# Side-chain requirements of a nanobody against a bacterial ABM domain-containing protein

## The starting design and its pose

The starting design was a nanobody (VHH) of 126 residues that set all three of its complementarity-determining regions (CDRs) against a bacterial ABM domain-containing protein. All structures and binding outcomes described here were predicted by computation, and none was measured.

Target sequence: MTNTTDQIVLIVAFDPMPGRKEAFREHLFALVRAMSKEPHFVNTIVHDDLNHADRLVLYEIWSGTRERWLREEPQKPYRKTYEEGLPGLLADRIVQWMVPVAEWGSSLTAHIQGE

Starting nanobody sequence: EVQLVESGGGVVQPGGSLRLSCAASGFPLFSRIMYWYRQAAGIERELIASIDGFGYTKYVDSVKGRFTISRDNSENTMYLQMNSLRAEDTGLYYCAKYVVIYLGPGGRGSTVEFVWGQGTLVTVSS

Predicted structure:
């Protein structure tokens, strides 16, 4: 039985500055690599947006509450480093918080694995 | 269409307070990165504060502890509460954001504009 009430989802869309998508992607992957080791981290998929060619979208699953995430995750040293590098790379970041209700099929794609 | 309208400027004495408003249309403000800038006569616009989609704020040292950003999601409005005002705070105050413009259905890519409001004047004088 999957207990989705113990999880939150973040969907974060990133609009890089013109010409900076590849540099931003490297910066983002460094963050994802570090946060994937956190105890409350469950999963992340990084997407290209088929409707907005330069936009990257993260689908992130974390255990615990939004309140825990907001209290604890921004305080991590690697996240402070990530945020310090964003000027000049990122034009906008769009944040949505969700709660999983149900899941069907294999839990996630296996076709691209991050480091 | 993205539009930003500042209001709430005025004349105050040193030590006084003002609250500026930035009313946004064309996008949901609370989920986005927003900026406050100011411009004193004869100098370039200066970034003074920002707020991101997680609600975290940053301030330049000259205003830290005196100015506070807040938002009202129901009004799609950002505020700048300015306390302990000083003569050097005099200037035209703007809210701003980057706007990404998608370049058509067959073209892939985007351009980015930095959009400002018209500004609201703050004068701190005795």
């Amino acid at each position: 039985m999957t207990n989705t009430t113990d999880q939150i989802v973040l969907i974060v869309a990133f609009d890089p500055m013109p010409g900076r998508k590849e540099a931003f992607r490297e910066h983002l992957f460094a963050l994802v690599r570090a946060m994937s080791k956190e105890p409350h981290f469950v999963n992340t998929i990084v997407h290209d947006d088929l409707n907005h060619a330069d936009r990257l979208v993260l689908y992130e699953i974390w255990s615990g509450t939004r309140e825990r995430w907001l209290r604890e995750e921004p305080q991590k040293p690697y996240r402070k480093t990530y945020e310090e590098g964003l000027p000049g790379l990122l034009a906008d970041r769009i944040v949505q918080w969700m709660v999983p209700v149900a899941e069907w099929g294999s839990s996630l794609t296996a076709h691209i694995q991050g480091e | 269409e993205v539009q930003l309208v500042e209001s709430g400027g005025g004349v105050v004495q040193p030590g006084g307070s003002l609250r500026l408003s930035c009313a946004a249309s064309g996008f949901p403000l609370f989920s986005r990165i927003m900026y406050w800038y100011r411009q004193a006569a004869g100098i370039e616009r200066e970034l003074i504060a920002s707020i991101d989609g997680f609600g975290y704020t940053k301030y330049v040292d000259s205003v830290k502890g005196r100015f506070t950003i807040s938002r009202d999601n129901s009004e799609n409005t950002m505020y700048l509460q300015m306390n302990s005002l000083r003569a050097e705070d005099t200037g035209l105050y703007y809210c701003a954001k980057y706007v990404v413009i998608y370049l058509g259905p067959g073209g892939r890519g985007s351009t980015v504009e930095f959009v400002w409001g018209q500004g609201t004047l703050v004068t701190v004088s005795s």

Residues are numbered sequentially along each chain, without an antibody numbering scheme. In CDR1, Ser31 made a backbone-to-backbone hydrogen bond with target Val95, Arg32 formed a salt bridge with target Asp92, and Ile33 lay against target Asp92 and Arg93. In CDR2, Asp52 sat between target Glu83 and Arg93, Phe54 covered a largely hydrophobic patch including target Trp69, Val95 and Trp97, and Tyr56 rested on target Pro74. CDR3 offered target Asp92 another salt bridge, through Lys97, and spread over the target surface around Asp15, Pro18, His52, Asp54 and Ala91.

Each round edited the best design so far, called the parent, and was judged against it.

## The target strand at Val95 and the loops beside CDR3

Round 1 introduced G53I in CDR2, and the variant was predicted to bind more weakly. Gly53 had only grazed target Val95, whereas isoleucine packed against it. However, the neighbouring binder residue Phe54 lost its packing on target Arg93 and Val95, which suggests that the branched side chain competed with the ring for space. The starting design remained the parent.

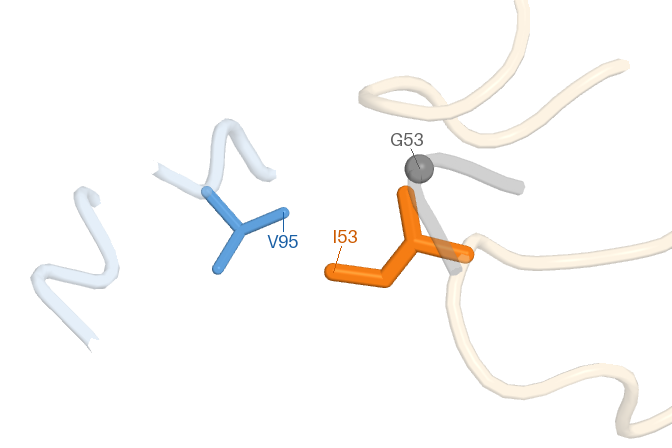
The G53I edit beside target Val95, with the old residue in gray, the new side chain in orange and the target residue in blue. Only one of the repeated predictions is pictured each time, with dashes for its possible hydrogen bonds; only those that persist from model to model count as bonds in the text.

In round 2, S110Y in CDR3 gave a design predicted to bind more tightly. Ser110 had hydrogen bonded to target Asp54 through both backbone and side chain. Tyrosine kept a side-chain bond to Asp54, reached the backbone of target Pro16 with another, and packed on target Pro18, Ala53 and Asp54. A ring tipped with a hydroxyl probably suited this site because it could span two target loops while still hydrogen bonding. The edit was carried forward.

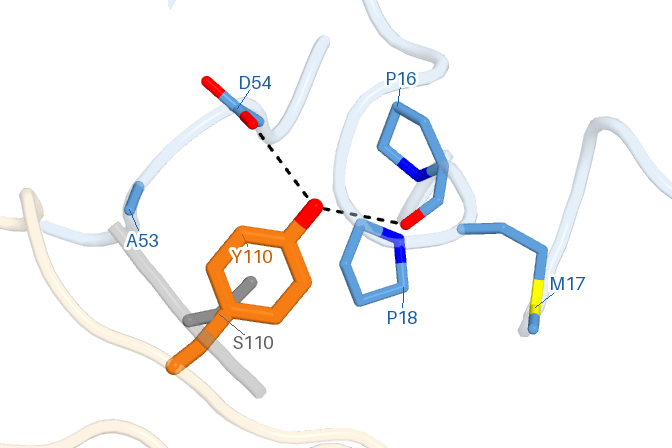
The S110Y edit with target Pro16, Met17, Pro18, Ala53 and Asp54.

Round 3 combined edits in CDR1 and CDR3, S31W/Y98W, and predicted binding weakened. Trp31 lay on target Val95 and Trp97 but lacked the backbone hydrogen bond that serine had made with Val95. Trp98 met target Met17 and Ala91, as tyrosine had, while binder Val112 lost contact with Ala91. Either bulky indole could have been responsible, and neither was kept.

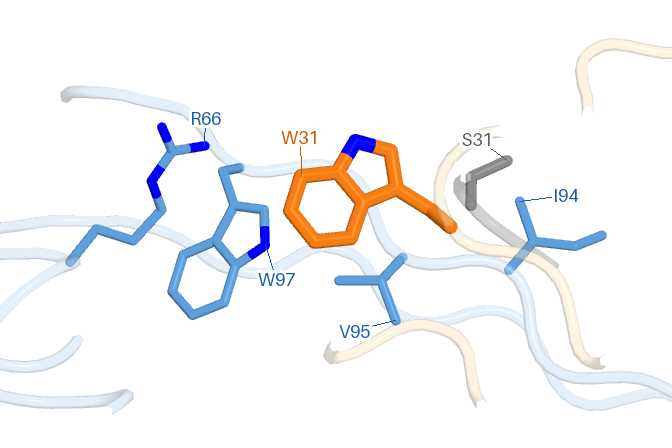
The S31W edit with target Arg66, Ile94, Val95 and Trp97.

## The charged surface at target Glu83, Asp92 and Arg93

The round 4 variant, D52A/R108T, was predicted to bind more tightly and became the parent. In CDR2, Asp52 had formed a salt bridge with target Arg93, at the price of lying near the like charge of target Glu83. Alanine gave up both interactions and only brushed these residues. Position 108, in CDR3, scarcely reached target Ala53 before or after. Relief of repulsion is therefore a plausible explanation, although the edits were not tested separately.

The pose also shifted. Binder Phe30 settled on target Val95 and Trp97, binder Arg32 gained a hydrogen bond to the backbone of target Arg93, and the backbone of binder Ser31 changed partner from Val95 to Arg93.

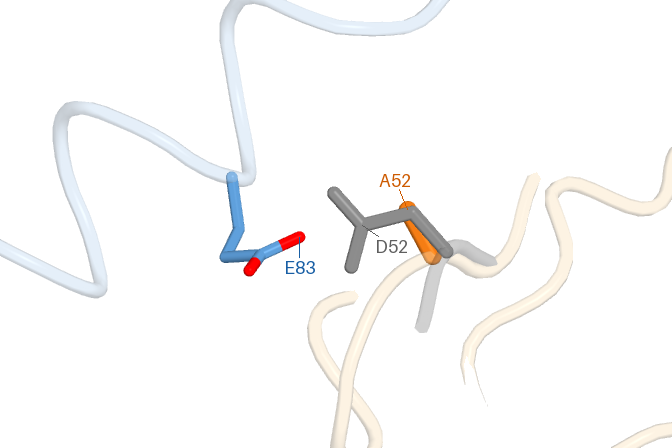
The D52A edit beside target Glu83, with the old binder laid onto the new pose.

Round 5 tested S31G in CDR1, which left predicted binding about the same and was not adopted. Glycine preserved the hydrogen bond to target Arg93, since that bond came from the binder's backbone. The serine side chain apparently contributed little in this pose.

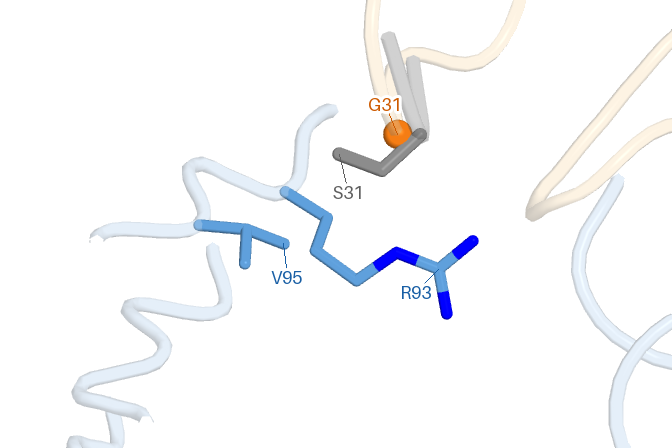
The S31G edit with target Arg93 and Val95.

With R32E in CDR1, the round 6 variant was predicted to bind more weakly. Arginine had supplied a salt bridge to target Asp92 and a hydrogen bond to the backbone of target Arg93. Glutamate lost both and placed a negative charge beside Asp92. New packing by binder Ile33 and Ala52 seemingly could not offset the charge reversal, and Arg32 was retained.

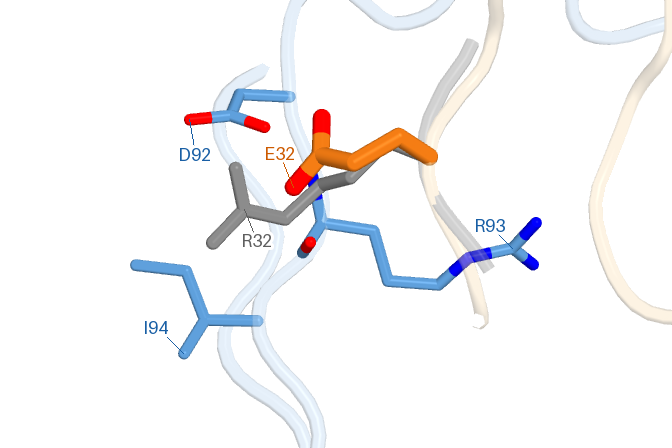
The R32E edit with target Asp92, Arg93 and Ile94.

## The target's helical flank and Pro87

Y56F, the CDR2 edit of round 7, made no appreciable difference to predicted binding. Tyr56 had hydrogen bonded to the backbone of target Pro74 and lain along target Arg79, Lys80 and Glu83. Phenylalanine, lacking the hydroxyl, packed on target Glu83 and Glu84. The hydrogen bond thus seemed dispensable while a ring still met the helix. The parent was unchanged.

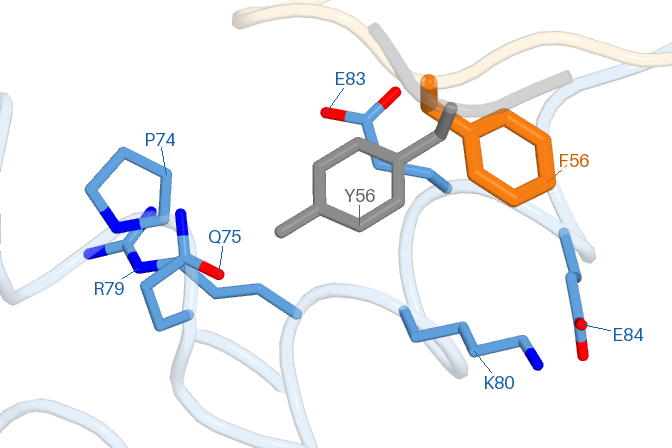
The Y56F edit with target Pro74, Gln75, Arg79, Lys80, Glu83 and Glu84.

Round 8 enlarged one residue each in CDR1 and CDR2 through I33W/S50F, and the result was predicted to bind far more weakly. Position 33 exchanged its contact with target Leu90 for Leu86, while position 50 stayed on target Pro87. Binder Tyr56 lost its hold on target Pro74 and Arg79 and picked up Glu84. The added rings may have crowded this stretch of the target, but their separate effects are unknown. Both were discarded.

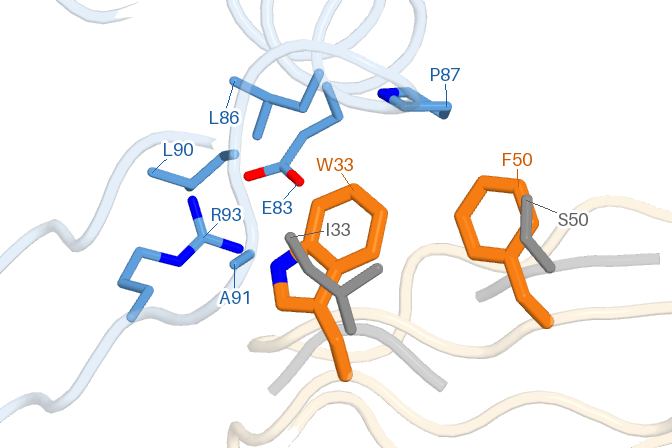
The I33W/S50F edits with target Glu83, Leu86, Pro87, Leu90, Ala91 and Arg93.

In round 9, S50A in CDR2 was predicted to bind about as tightly as the parent, which stayed in place. Serine had touched target Pro87, and alanine made no consistent contact with the target, so that small contact was probably of little value.

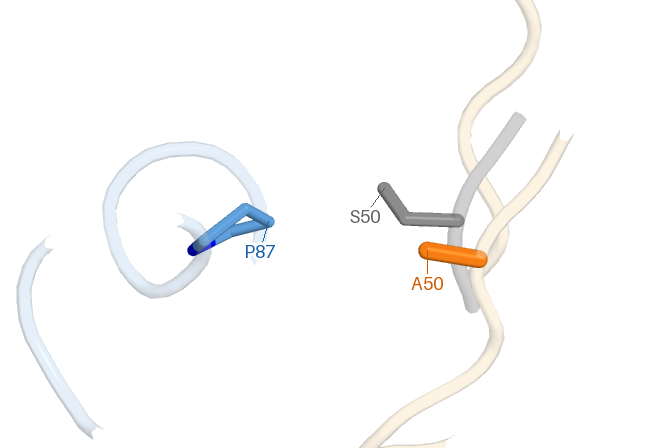
The S50A edit beside target Pro87.

## The target's hydrophobic patch and the Asn51 loop

Round 10 placed F30W in CDR1, with essentially no change in predicted binding. Phe30 had packed on target Leu70, Val95 and Trp97, and tryptophan kept only the latter two. The larger ring offered no evident advantage on this nonpolar surface, and phenylalanine stayed.

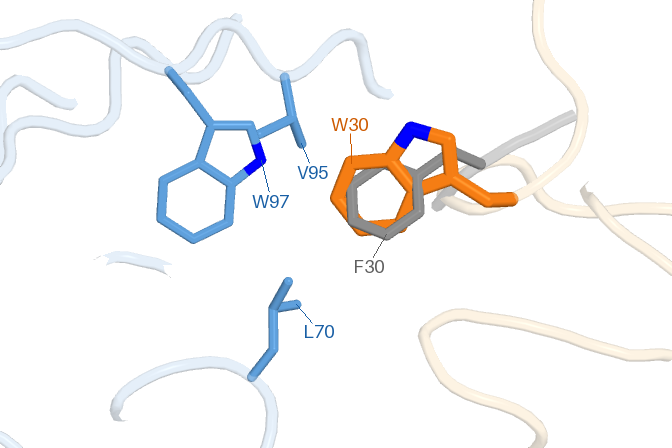
The F30W edit with target Leu70, Val95 and Trp97.

The round 11 pair, S31Y/A52R in CDR1 and CDR2, was likewise predicted to bind much like the parent. Tyr31 kept the backbone bond to target Arg93 and added packing on Arg93 and Val95, while Arg52 reached further than alanine to lie on target Glu83 and Pro87. Meanwhile, binder Phe30 lost target Trp97 and binder Tyr56 lost target Arg79. Gains and losses may have cancelled, and the pair was not carried forward.

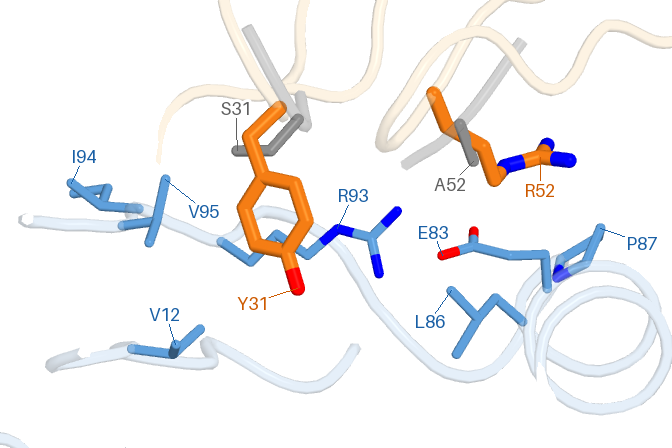
The S31Y/A52R edits with target residues including Glu83, Pro87, Arg93 and Val95.

In round 12, G106S in CDR3 left predicted binding level with the parent. Gly106 had made glancing contact with target Leu50 and Asn51, and serine merely skimmed Asn51, as might be expected at the rim of an interface. The edit was not kept.

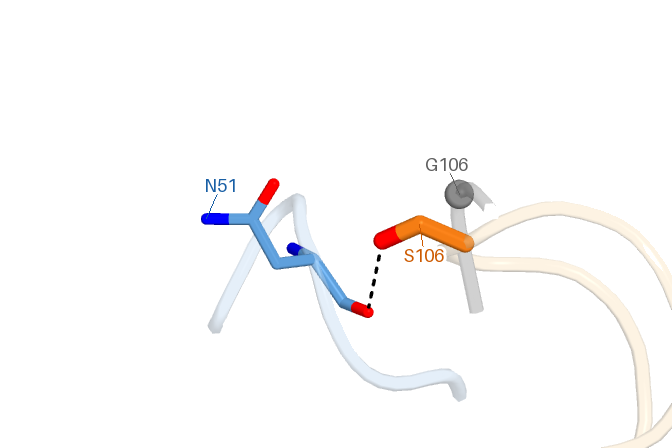
The G106S edit beside target Asn51.

Round 13 applied R32Y/F54E across CDR1 and CDR2, and predicted binding became far weaker. Tyr32 packed on target Ile94 but lost arginine's bonds to target Asp92 and Arg93. Phe54 had rested on target Trp69, Leu70 and Pro74. Glutamate instead lay against Trp69, Arg93 and Val95, forming a salt bridge with Arg93. In the shifted pose, binder Ser31 regained hydrogen bonding to target Val95, while binder Phe30 left Val95 and Trp97. Losing the Asp92 pairing and bringing a charge onto a hydrophobic patch were both plausible costs, though this round could not separate them. The parent stood.

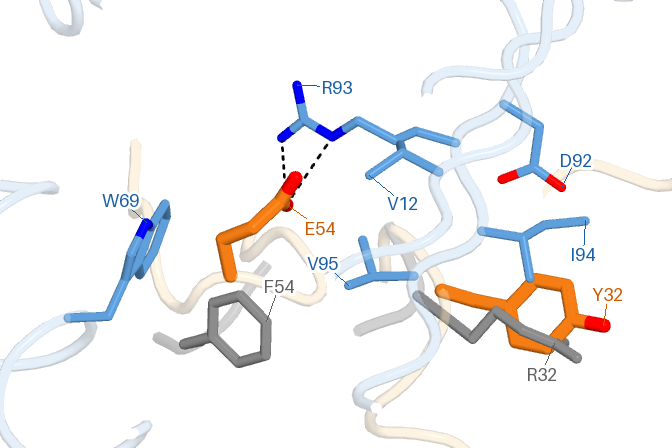
The R32Y/F54E edits with target Val12, Trp69, Asp92, Arg93, Ile94 and Val95, with the old binder laid onto the new pose.

G106T, tried in CDR3 in round 14, was predicted to bind neither more tightly nor more weakly. Like serine, threonine only grazed target Asn51 and lost glycine's faint contact with Leu50. The position appeared indifferent among these small residues, and glycine remained.

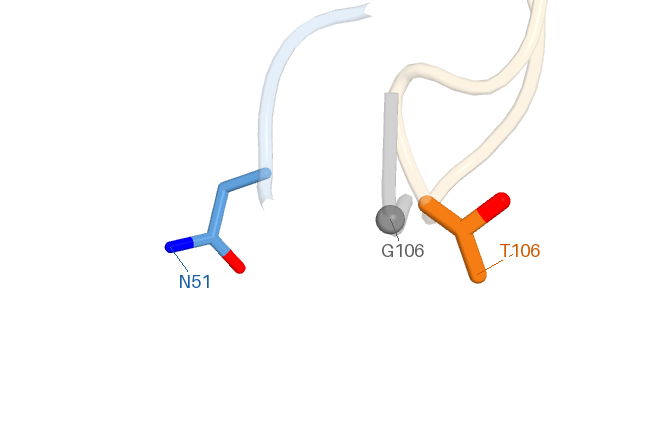
The G106T edit beside target Asn51.

## CDR3 at target Asp15

Round 15 introduced V100Q in CDR3, and the variant was predicted to bind more weakly. Glutamine packed on target Asp15 just as valine had, but the contacts around it suffered. Binder Tyr102 and Tyr110 lost their hydrogen bonds to target Asp15 and Asp54, respectively, and binder Val112 came off target Ala91. The compact valine, which was retained, may have helped to seat the rest of the loop.

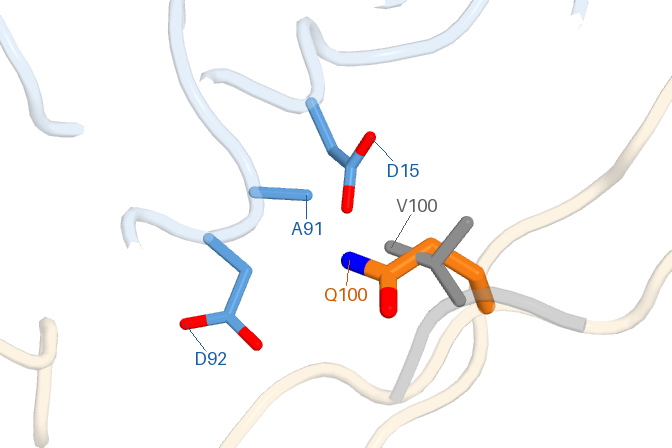
The V100Q edit with target Asp15, Ala91 and Asp92.

After Y102S in CDR3, in round 16, predicted binding was about the same. Tyr102 had hydrogen bonded to target Asp15 and packed on target His52, whereas serine had no lasting contact, and binder Val112 again left target Ala91. The contacts do not explain why these losses were tolerated. The parent kept its tyrosine.

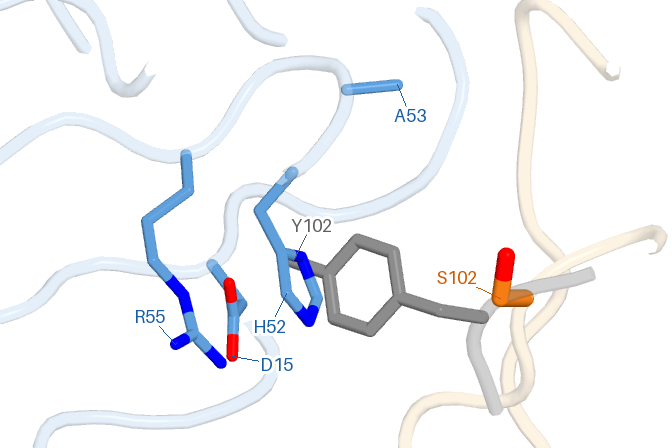
The Y102S edit with target Asp15, His52, Ala53 and Arg55.

## The surfaces at target Trp69 and Pro18

In round 17, S31F in CDR1 yielded a design predicted to bind more tightly, and it became the parent. Phenylalanine preserved the backbone bond to target Arg93 and added packing on target Trp69 and Val95. Binder Ile33 gained target Leu86 and Pro87, and binder Ala52 closed on target Glu83, although binder Phe30 and Phe54 gave up Val95 and Leu70, respectively. The ring probably covered hydrophobic surface that serine and glycine had left open. Neither tryptophan nor tyrosine had packed on Trp69 from this position, but each had come with another edit, so the comparison is imperfect.

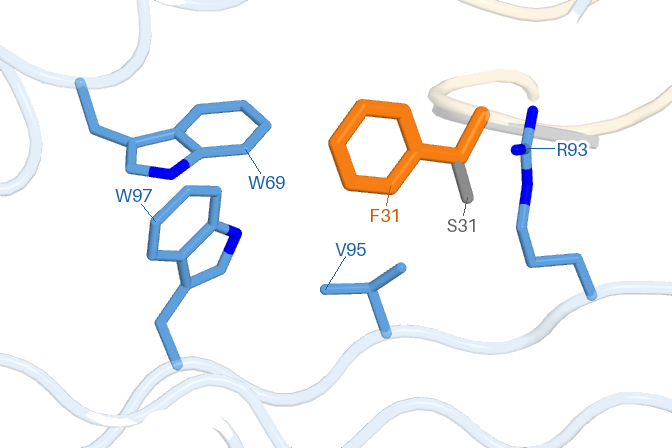
The S31F edit with target Trp69, Arg93, Val95 and Trp97.

Round 18 tested V112Y in CDR3, which was predicted to bind more weakly. Val112 had nestled against target Met17, Pro18 and Ala91. Tyrosine lost Met17, packed on target Pro16 and hydrogen bonded to its backbone, while binder Tyr110 lost its own bond to Pro16 and its packing on Pro18. The two tyrosines appeared to compete for one site, and the edit was dropped.

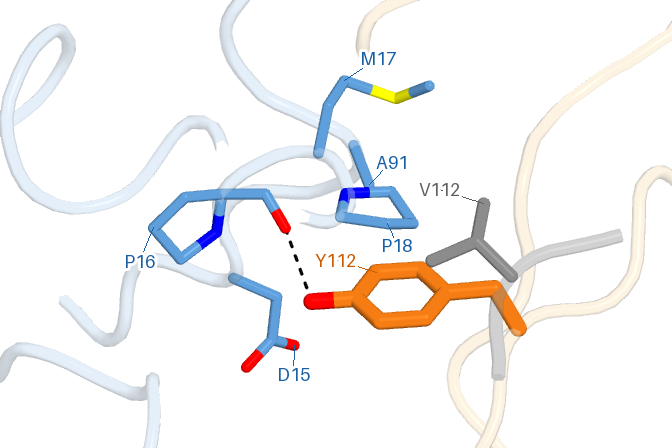
The V112Y edit with target Asp15, Pro16, Met17, Pro18 and Ala91.

## The interface as a whole

The best design overall came from round 17. It carried S31F/D52A/R108T/S110Y, had a confidently modelled interface, and was predicted to bind far more tightly than the starting design.

Final nanobody sequence: EVQLVESGGGVVQPGGSLRLSCAASGFPLFFRIMYWYRQAAGIERELIASIAGFGYTKYVDSVKGRFTISRDNSENTMYLQMNSLRAEDTGLYYCAKYVVIYLGPGGTGYTVEFVWGQGTLVTVSS

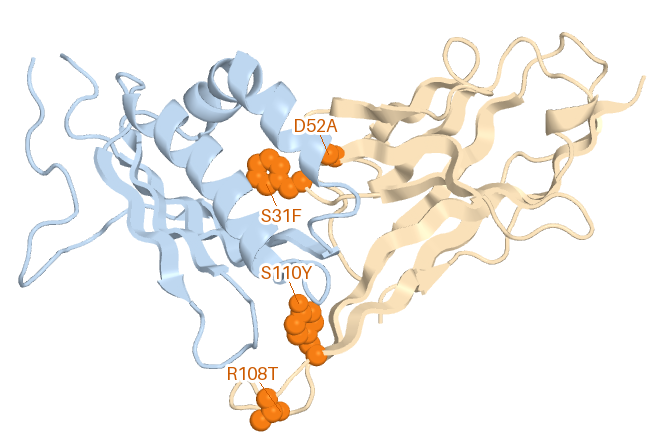
The whole final complex, with the target in pale blue, the binder in pale orange and the side chains that differ from the start as orange spheres.

Against this target, the predictions favor aromatic cover for the hydrophobic surface around Trp69, Leu70 and Val95, supplied by phenylalanine at binder position 31 alongside Phe30 and Phe54. They favor positive charge facing target Asp92, where binder Arg32 was joined by the untested Lys97. Near target Glu83, they lean toward a non-acidic residue such as alanine at binder position 52, with the caveat that this edit arrived together with R108T. In CDR3, they favor a tyrosine at 110 that bridges target Pro16 and Asp54, supported by compact valines at 100 and 112.

The predictions tolerated tryptophan at binder position 30, alanine at 50, phenylalanine at 56, serine at 102 and small residues at 106. They disfavor an acid at 32, isoleucine at 53, glutamine at 100 and tyrosine at 112, as well as the pairs S31W/Y98W and, most strongly, I33W/S50F and R32Y/F54E. Overall, they appear to favor added bulk where it reaches open target surface, and to disfavor it where it mainly displaces a well-placed neighbour.